# Engineering a minibinder for a bacterial YkgJ family cysteine cluster protein

Target, the YkgJ family protein: MKKPFKYSNTPLSIHQKIEIAQTLYKNRRNEFISNPYINNLLEKLREKIDITRKALFKSGIFAICKHCDEEGGSCCGAGIENRYDVVLLLINLLLGVSLPEKRFESKSCFFLNKNGCTLAARHDLCVNYLCSKIKESLTLDEIIKVQTLAGDELDTLFLVHETIKKFIRY

Starting binder, 66 residues: SNEVELWLDPEEKELEVYHGGRVLVIRLDDEEEIEYLYDTFRFFFAENSREESLRLIYEKVYEIQN

In silico complex, binder last:
């Protein structure tokens, strides 16, 4: 039985991107994991993500965002997921994240559940953003520390992203 | 229309690319290889414009056949 894929001028939906990322993961996971350079970059990325998350937890940012989300004022609104390309979704799969089959809450980003964002590797917009509520709650030293660690994470993510993109292309 | 269609036939180990009233047909020796090519072409469309994706597809097919 033939399997169709149709491309038009409309952007791919998040469901289509997830489906492509899942298929690439299933069929090519071993290629990525067995490549020493890619595997080393993925391990570095895991470390950078963990460091950033610990800083966000220690500074109280997670608690602020959780309360904001519970009141329906989350910055992670519906449509943010459209900034995620196939490679970034694939990176999350390679980091051990399961991608959801459906949106958890209609007014929120596809990847946001009651416990926060379900992704490990996140888009620049998601990692870099400190809203006014957060900025008012943190000292200057805490803000600088968080932003410095976020920058380091995003630099590593860029290397991983471009390396994997190149690897799939060639 | 300007639509592009990919049609994968795993049993025949065949991938067809339809665009602009033309068809490009690729056959490989292995079902896994033709599925891999199908996934790669879908990835091209996910990350690039229609024109760039078609360019990458034709480049890839040329490499396979030469």
């Amino acid at each position: 039985m033939k399997k169709p894929f149709k491309y038009s001028n409309t952007p791919l939906s998040i469901h289509q991107k997830i489906e492509i990322a899942q298929t690439l993961y299933k069929n090519r996971r071993n290629e990525f994991i067995s490549n020493p350079y890619i595997n080393n970059l993925l391990e570095k990325l895991r470390e950078k993500i963990d460091i950033t998350r610990k800083a966000l937890f220690k500074s109280g940012i997670f608690a602020i965002c959780k309360h904001c989300d519970e009141e329906g004022g989350s910055c992670c609104g519906a449509g943010i997921e459209n900034r995620y390309d196939v490679v970034l979704l694939l990176i999350n799969l390679l980091l051990g994240v399961s991608l959801p089959e459906k949106r958890f809450e209609s007014k929120s980003c596809f990847f946001l559940n009651k416990n926060g964002c379900t992704l490990a590797a996140r888009h620049d917009l998601c990692v870099n953003y400190l809203c006014s509520k957060i900025k008012e709650s943190l000292t200057l030293d805490e803000i600088i520390k968080v932003q410095t660690l976020a920058g380091d994470e995003l630099d590593t993510l860029f290397l991983v992203h471009e390396t994997i993109k190149k690897f799939i292309r060639y | 229309s300007n639509e592009v269609e990919l049609w994968l036939d795993p049993e025949e180990k065949e991938l067809e690319v339809y665009h602009g009233g033309r068809v490009l047909v690729i056959r490989l020796d292995d079902e896994e290889e033709i599925e891999y090519l199908y996934d790669t072409f879908r990835f091209f469309f996910a990350e690039n414009s229609r024109e760039e994706s078609l360019r990458l597809i034709y480049e890839k097919v040329y490499e396979i056949q030469n």

The site had two parts. Near the target's N terminus, an extended strand paired with the binder's first strand, with binder V4, L6 and L8 making backbone hydrogen bonds to target Y7, F5 and K3, respectively. The binder's first helix lay against target F5 and a neighboring, largely helical surface that included target E19 to E31, D85 to V87, and K165 to R169.

All structures and binding effects described here were predicted by computation rather than measured. Each round mutated the working design, the best binder found up to that point. Residues belong to the binder unless marked as the target's.

## The paired strand, the loops and the first helix

Round 1 tested P10K+F44V+N48L. In the first helix, F44 rested against target R169. The loop residue P10 grazed target M1, and N48, in another loop, grazed target Y7 and R169. The variant was predicted to lose affinity for the target. It could not be placed reliably on the site, so its contacts were unknown. Valine may have been too short to replace the phenylalanine ring, but the three effects could not be separated.

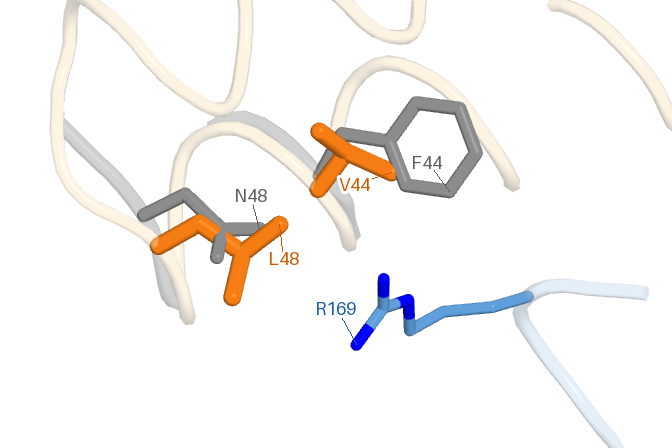
F44V and N48L are shown with target R169, with old side chains in gray, new ones in orange and the target in blue. Here and below, any dashes link polar atoms that lie close in one sampled model; the text counts only contacts that most of the models share.

Round 2 combined L8E+D9Q+Y38E. L8 paired with and leaned on target K3, D9 touched target K2, and Y38 hydrogen-bonded to the backbone of target P4 while contacting target F5. The predicted affinity trailed that of the working design by a wide margin. No dependable binding arrangement emerged. Replacing a leucine and a tyrosine with glutamates plausibly removed nonpolar cover from the paired strands.

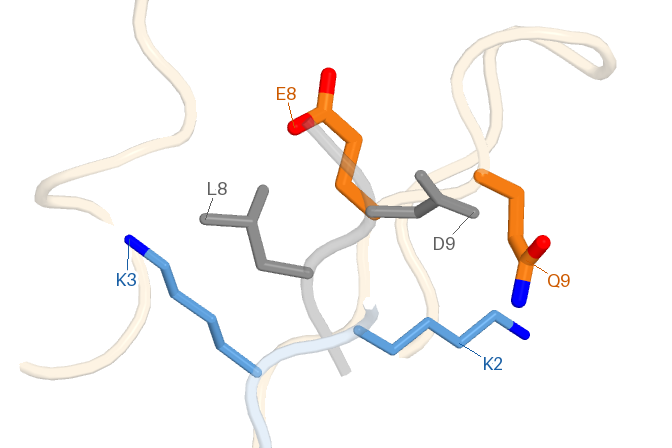
L8E and D9Q are shown beside target K2 and K3, with the variant superimposed on the earlier design's pose.

## Along the first helix

Round 3 introduced R42H. The arginine lay across target F5 and I20 and formed a salt bridge with target E19. The variant showed greatly reduced binding in the prediction, and its position on the target became uncertain. Histidine is shorter, more rigid and mostly uncharged at neutral pH, so it probably supplied neither the reach nor the charge of arginine.

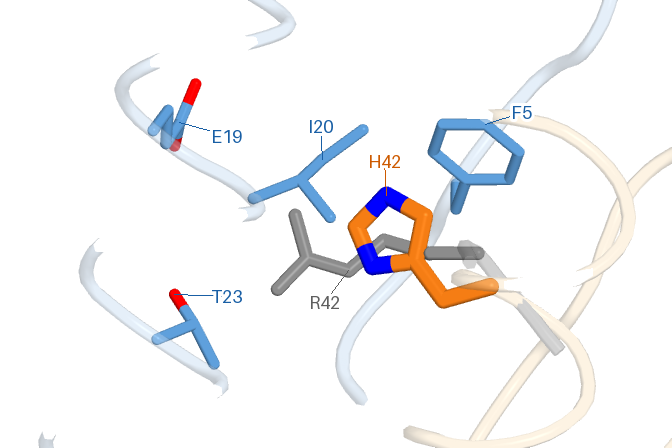
R42H is shown with target F5, E19, I20 and T23.

Round 4 made Y36R. The tyrosine rested on target R28 and hydrogen-bonded to both that residue and target E31. Predicted binding under Y36R was greatly improved, and the mutation entered the working design. R36 still lay against target R28, but now formed a salt bridge with target E31 and a hydrogen bond to the backbone of target Y170. These gains apparently outweighed the nearby like charge. Arginines can stack against one another, particularly when an acidic neighbor offsets their repulsion.

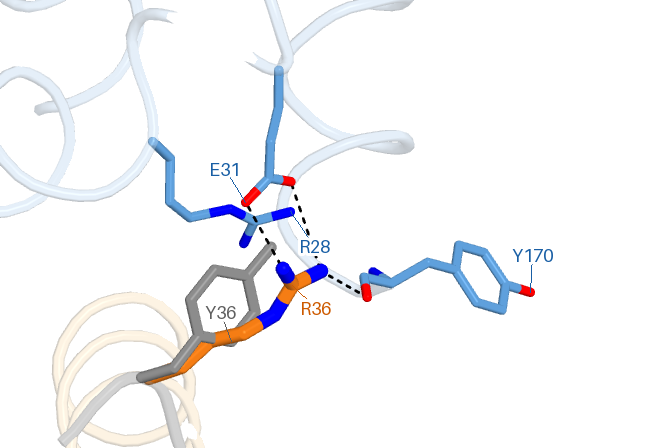
Y36R is shown with target R28, E31 and Y170.

Round 5 tested F44L, replacing the ring that lay against target R169. The variant was predicted to lose affinity. L44 kept no persistent contact with the target. A flat aromatic face suits an arginine side chain, and the result suggested that hydrophobicity alone was insufficient here.

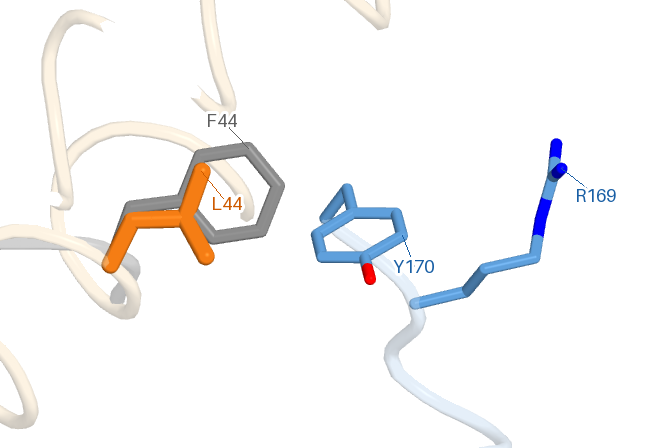
F44L is shown beside target R169 and Y170.

Round 6 combined E11L+R42F+E47I. E11 brushed target M1 from a loop, and R42 contacted target F5, E19 and I20. E47 sat against the like-charged target D85 and hydrogen-bonded to the backbone of target V86. The computed affinity fell far below that of the working design, and the complex could not be modelled with confidence. Losing the charged side chains at 42 and 47 was a plausible cause, although this round isolated neither.

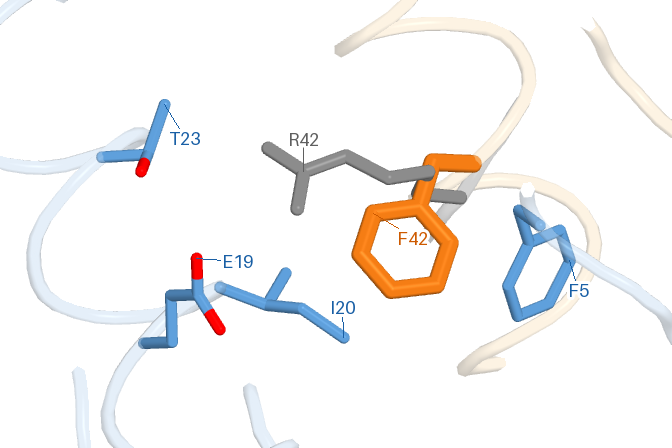
R42F is shown with target F5, E19, I20 and T23.

## Around the target's N-terminal strand

Round 7 made L6A. L6 paired with target F5 through its backbone and touched the same residue with its side chain. The variant showed sharply reduced binding in the model. A6 kept the backbone hydrogen bonding but lost the packing, and E3 lost its contact with target S8. Strand pairing therefore seemed to need support from a sizeable nonpolar side chain.

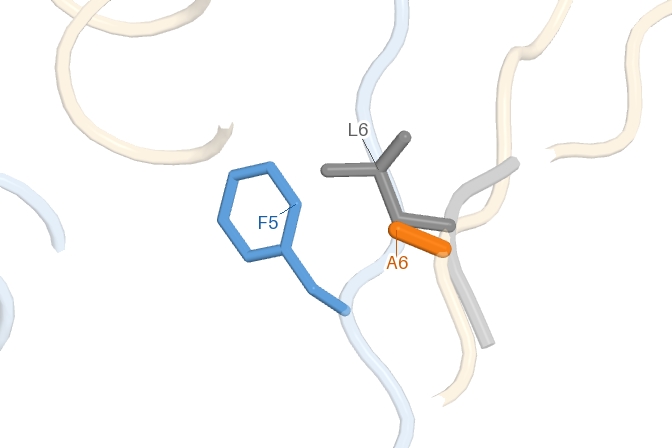
L6A is shown next to target F5.

Round 8 tested R42K, again changing the arginine that met target F5 and I20 and bridged to target E19. Predicted binding was roughly preserved, and the working design retained R42. K42 contacted only target F5, so neither the salt bridge nor the contact with target I20 appeared essential. Taken with R42H, this suggested that the position called for a long, flexible, positively charged side chain.

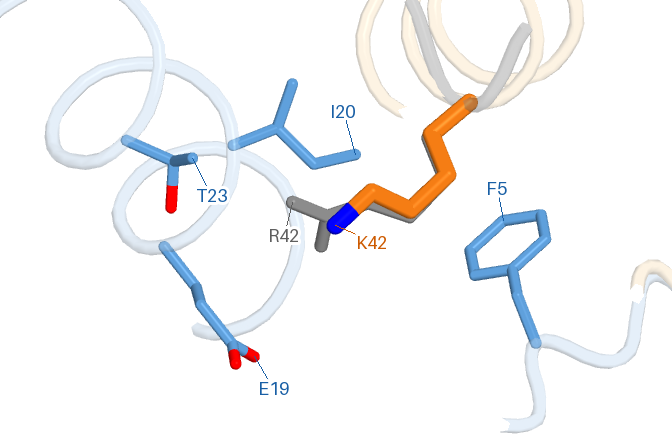
R42K is shown among target F5, E19, I20 and T23.

Round 9 introduced E16M in the second strand, where the glutamate formed a salt bridge with target K2. The variant was predicted to suffer a large loss of affinity. M16 made no lasting target contact, and a new contact between R50 and target N9 did not compensate. Neutral methionine probably gave up useful attraction to the target's lysine-rich N terminus.

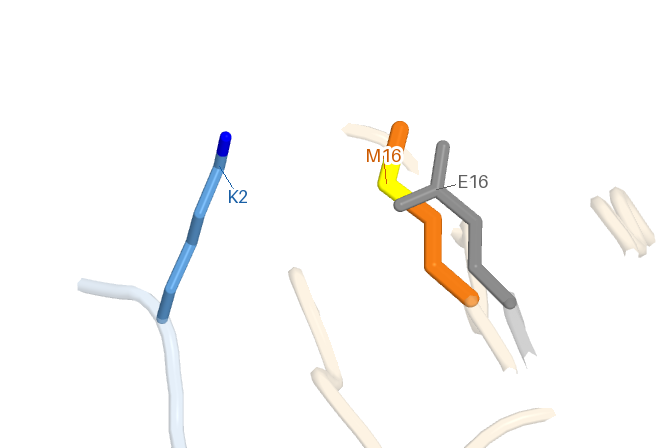
E16M is shown with target K2.

Round 10 made L8Y, at the leucine that paired with and lay against target K3. The predicted affinity trailed that of the working design. Y8 kept the backbone pairing but lost the packing, and Y38 lost its hydrogen bond to the backbone of target P4. E3 shifted from target S8 to target K6, while E35 gained a hydrogen bond to target N27. The bulkier ring may have nudged the binder away from a closer fit.

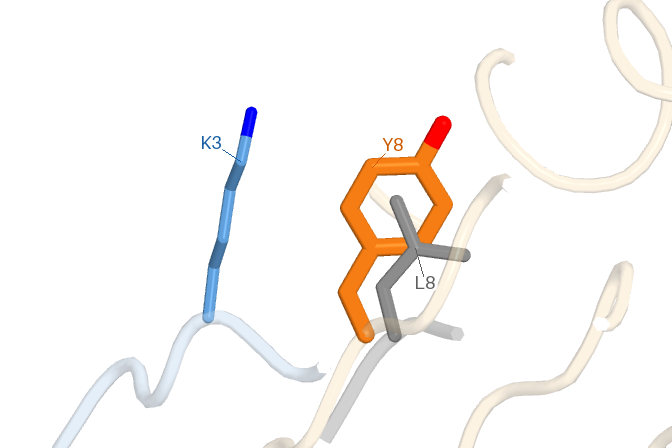
L8Y is shown beside target K3.

## The helices and their connecting loop

Round 11 tested E47I alone, removing the glutamate that adjoined target D85 and hydrogen-bonded to the backbone of target V86. The variant showed much weaker predicted binding. I47 touched target K165 instead, and R42 lost contact with target I20. Isoleucine has no side-chain hydrogen bond acceptor, and the glutamate's polar interactions were apparently worth more than any relief from repulsion by target D85.

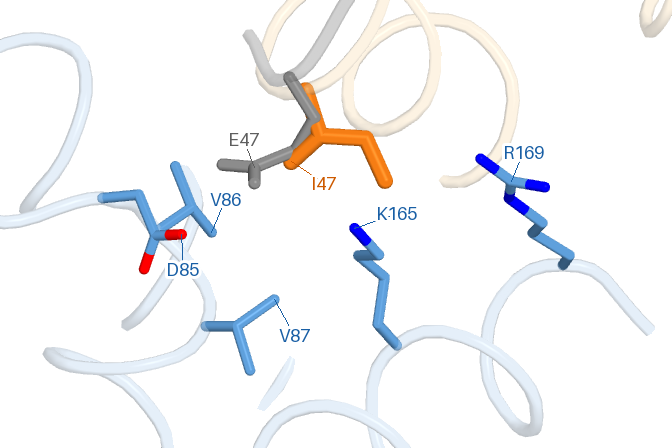
E47I is shown with target D85, V86, V87, K165 and R169.

Round 12 combined R36F+E47S+R50P. R36 engaged target R28, E31 and Y170, E47 met target D85 and V86, and R50 rested on target Y7. Modelled binding was severely impaired, with no trustworthy placement of the binder. Phenylalanine could not form the salt bridge, serine had less reach than glutamate, and proline might have disturbed the second helix. Any of these could have contributed.

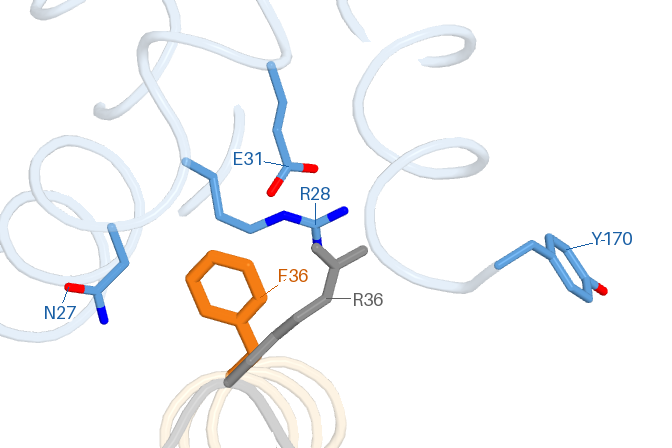
R36F is shown with target N27, R28, E31 and Y170.

Round 13 introduced S49D in the loop between the helices, where serine only grazed target Y7. The variant was predicted to gain affinity, and S49D joined Y36R in the working design. D49 touched target Y7 just as lightly, while R55 came close to the like-charged target R169. These contacts did not explain the gain. Aspartate often stabilizes the start of a helix, which offered one untested possibility.

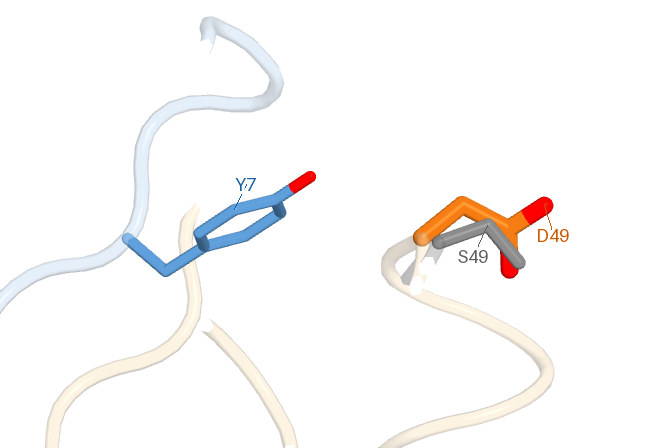
S49D is shown with target Y7.

Round 14 made F43M. The phenylalanine sat against target V86, V87, K165 and I168. The computed affinity fell short of that of the working design. M43 reached only target V86 and I168, and R55 moved away from target R169. The narrow methionine side chain probably covered this largely nonpolar patch less fully than a broad ring did.

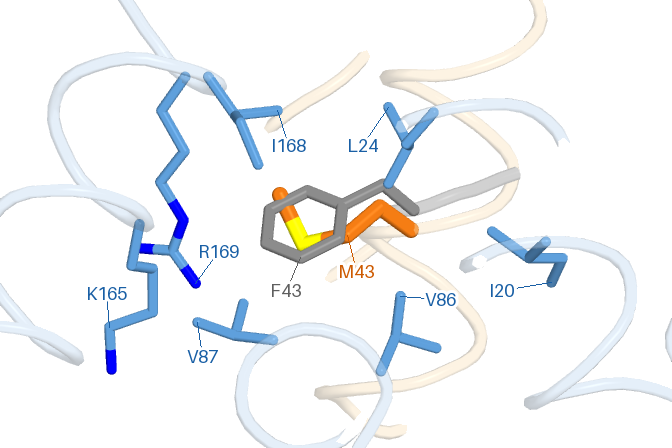
F43M is shown with target residues including L24, V86, V87, K165 and I168.

## Across the sheet and the helices

Round 15 tested E16I+D39N+R42L. At this stage E16 only brushed target K2. D39 touched target T23 and hydrogen-bonded to target N27, and R42 lay on target F5 and I20. The variant showed greatly reduced binding in the prediction and had no well-defined position on the target. This fitted a preference for positive charge at 42, but the other mutations could also have been responsible.

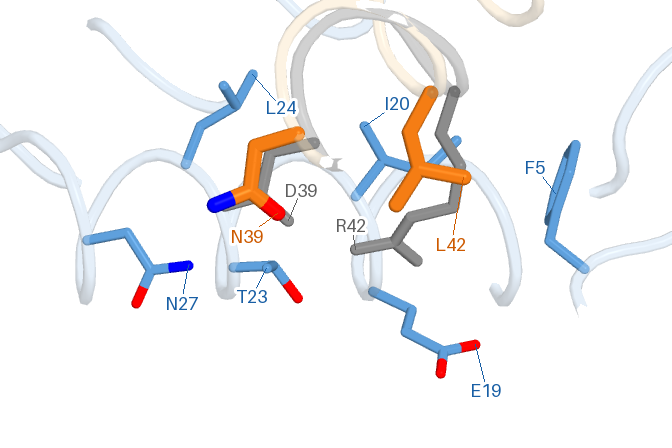
D39N and R42L are shown with target F5, E19, I20, T23, L24 and N27.

Round 16 combined W7I+E32R+I64L. W7 contacted target K2 and P4, whereas the helical residues E32 and I64 had no regular contact with the target. Predicted binding was improved, and all three mutations entered the working design. I7 touched only target K2, and R32 and L64 stayed off the interface. Y38 gained a hydrogen bond to the backbone of target K3, and R36 recovered its bond to the backbone of target Y170, which had lapsed. The binder may have settled into a better fit, though no single mutation could be credited.

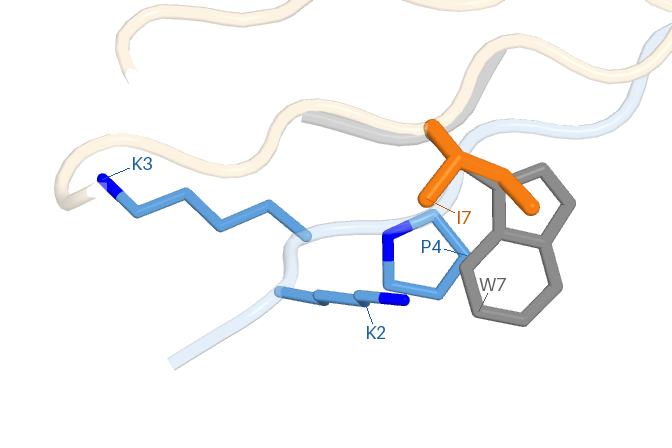
W7I is shown beside target K2, K3 and P4.

Round 17 tested V4T+E35K+E47I. V4 paired with the backbone of target Y7, and E35 lightly touched target K3. E47, still near target D85, now formed a salt bridge with target K165. The variant was predicted to lose a great deal of affinity. T4 preserved the pairing, K35 had no stable target contact, and I47 touched target K165 without the salt bridge. E3 also lost its hydrogen bond and packing with target S8, and R42 lost contact with target I20. Given round 11, E47I was a likely contributor.

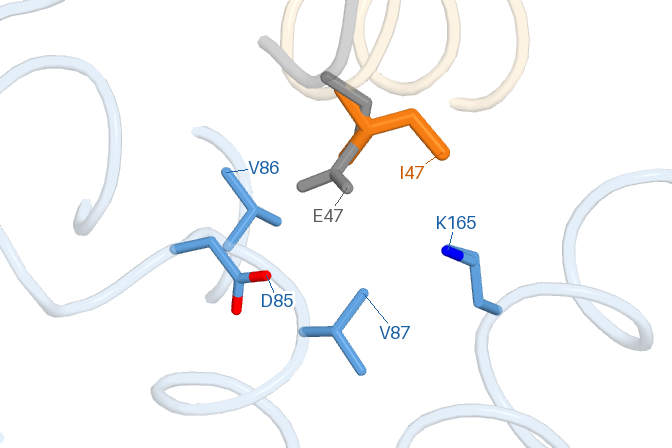
E47I is shown with target D85, V86, V87 and K165.

## The interface as a whole

The best design overall came from round 16 and carried W7I+E32R+Y36R+S49D+I64L. Its predicted binding far exceeded that of the starting binder, and its interface was modelled with confidence.

Final binder: SNEVELILDPEEKELEVYHGGRVLVIRLDDEREIERLYDTFRFFFAENDREESLRLIYEKVYELQN

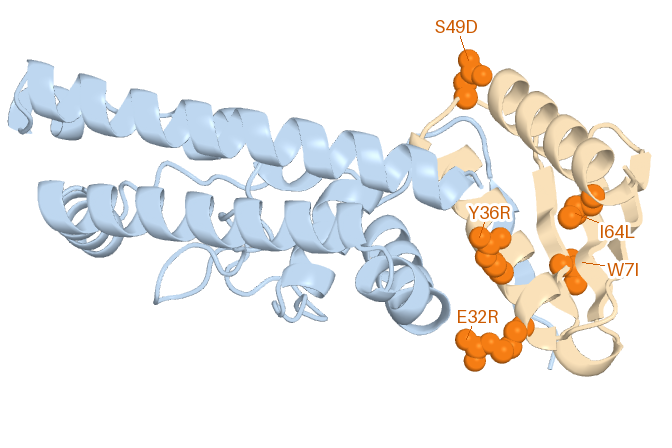
The final complex is shown with the target in pale blue, the binder in pale orange and the side chains changed from the start as orange spheres.

The predictions favored a binder that paired with the target's N-terminal strand through positions 4, 6 and 8 and covered it with nonpolar side chains. Leucine suited positions 6 and 8, against target F5 and K3. Y38 and F45 also contacted target F5, although neither was tested alone. Glutamate was preferred to methionine at 16, even though its salt bridge with target K2 did not persist.

On the first helix, the predictions favored arginine at 36 facing target E31, arginine or lysine at 42 beside target F5, and glutamate at 47 near target V86 and K165. Phenylalanine was preferred at 43 for the nonpolar patch and at 44 against target R169. Aspartate at 49 helped for reasons that remained unclear.

The predictions argued against shrinking L6, putting a bulky ring at 8, trading the rings at 43 and 44 for aliphatic side chains, or removing the charges at 16, 42 and 47. A neighboring like charge was not sufficient reason to replace a residue, since both R36 and E47 were favored despite having one.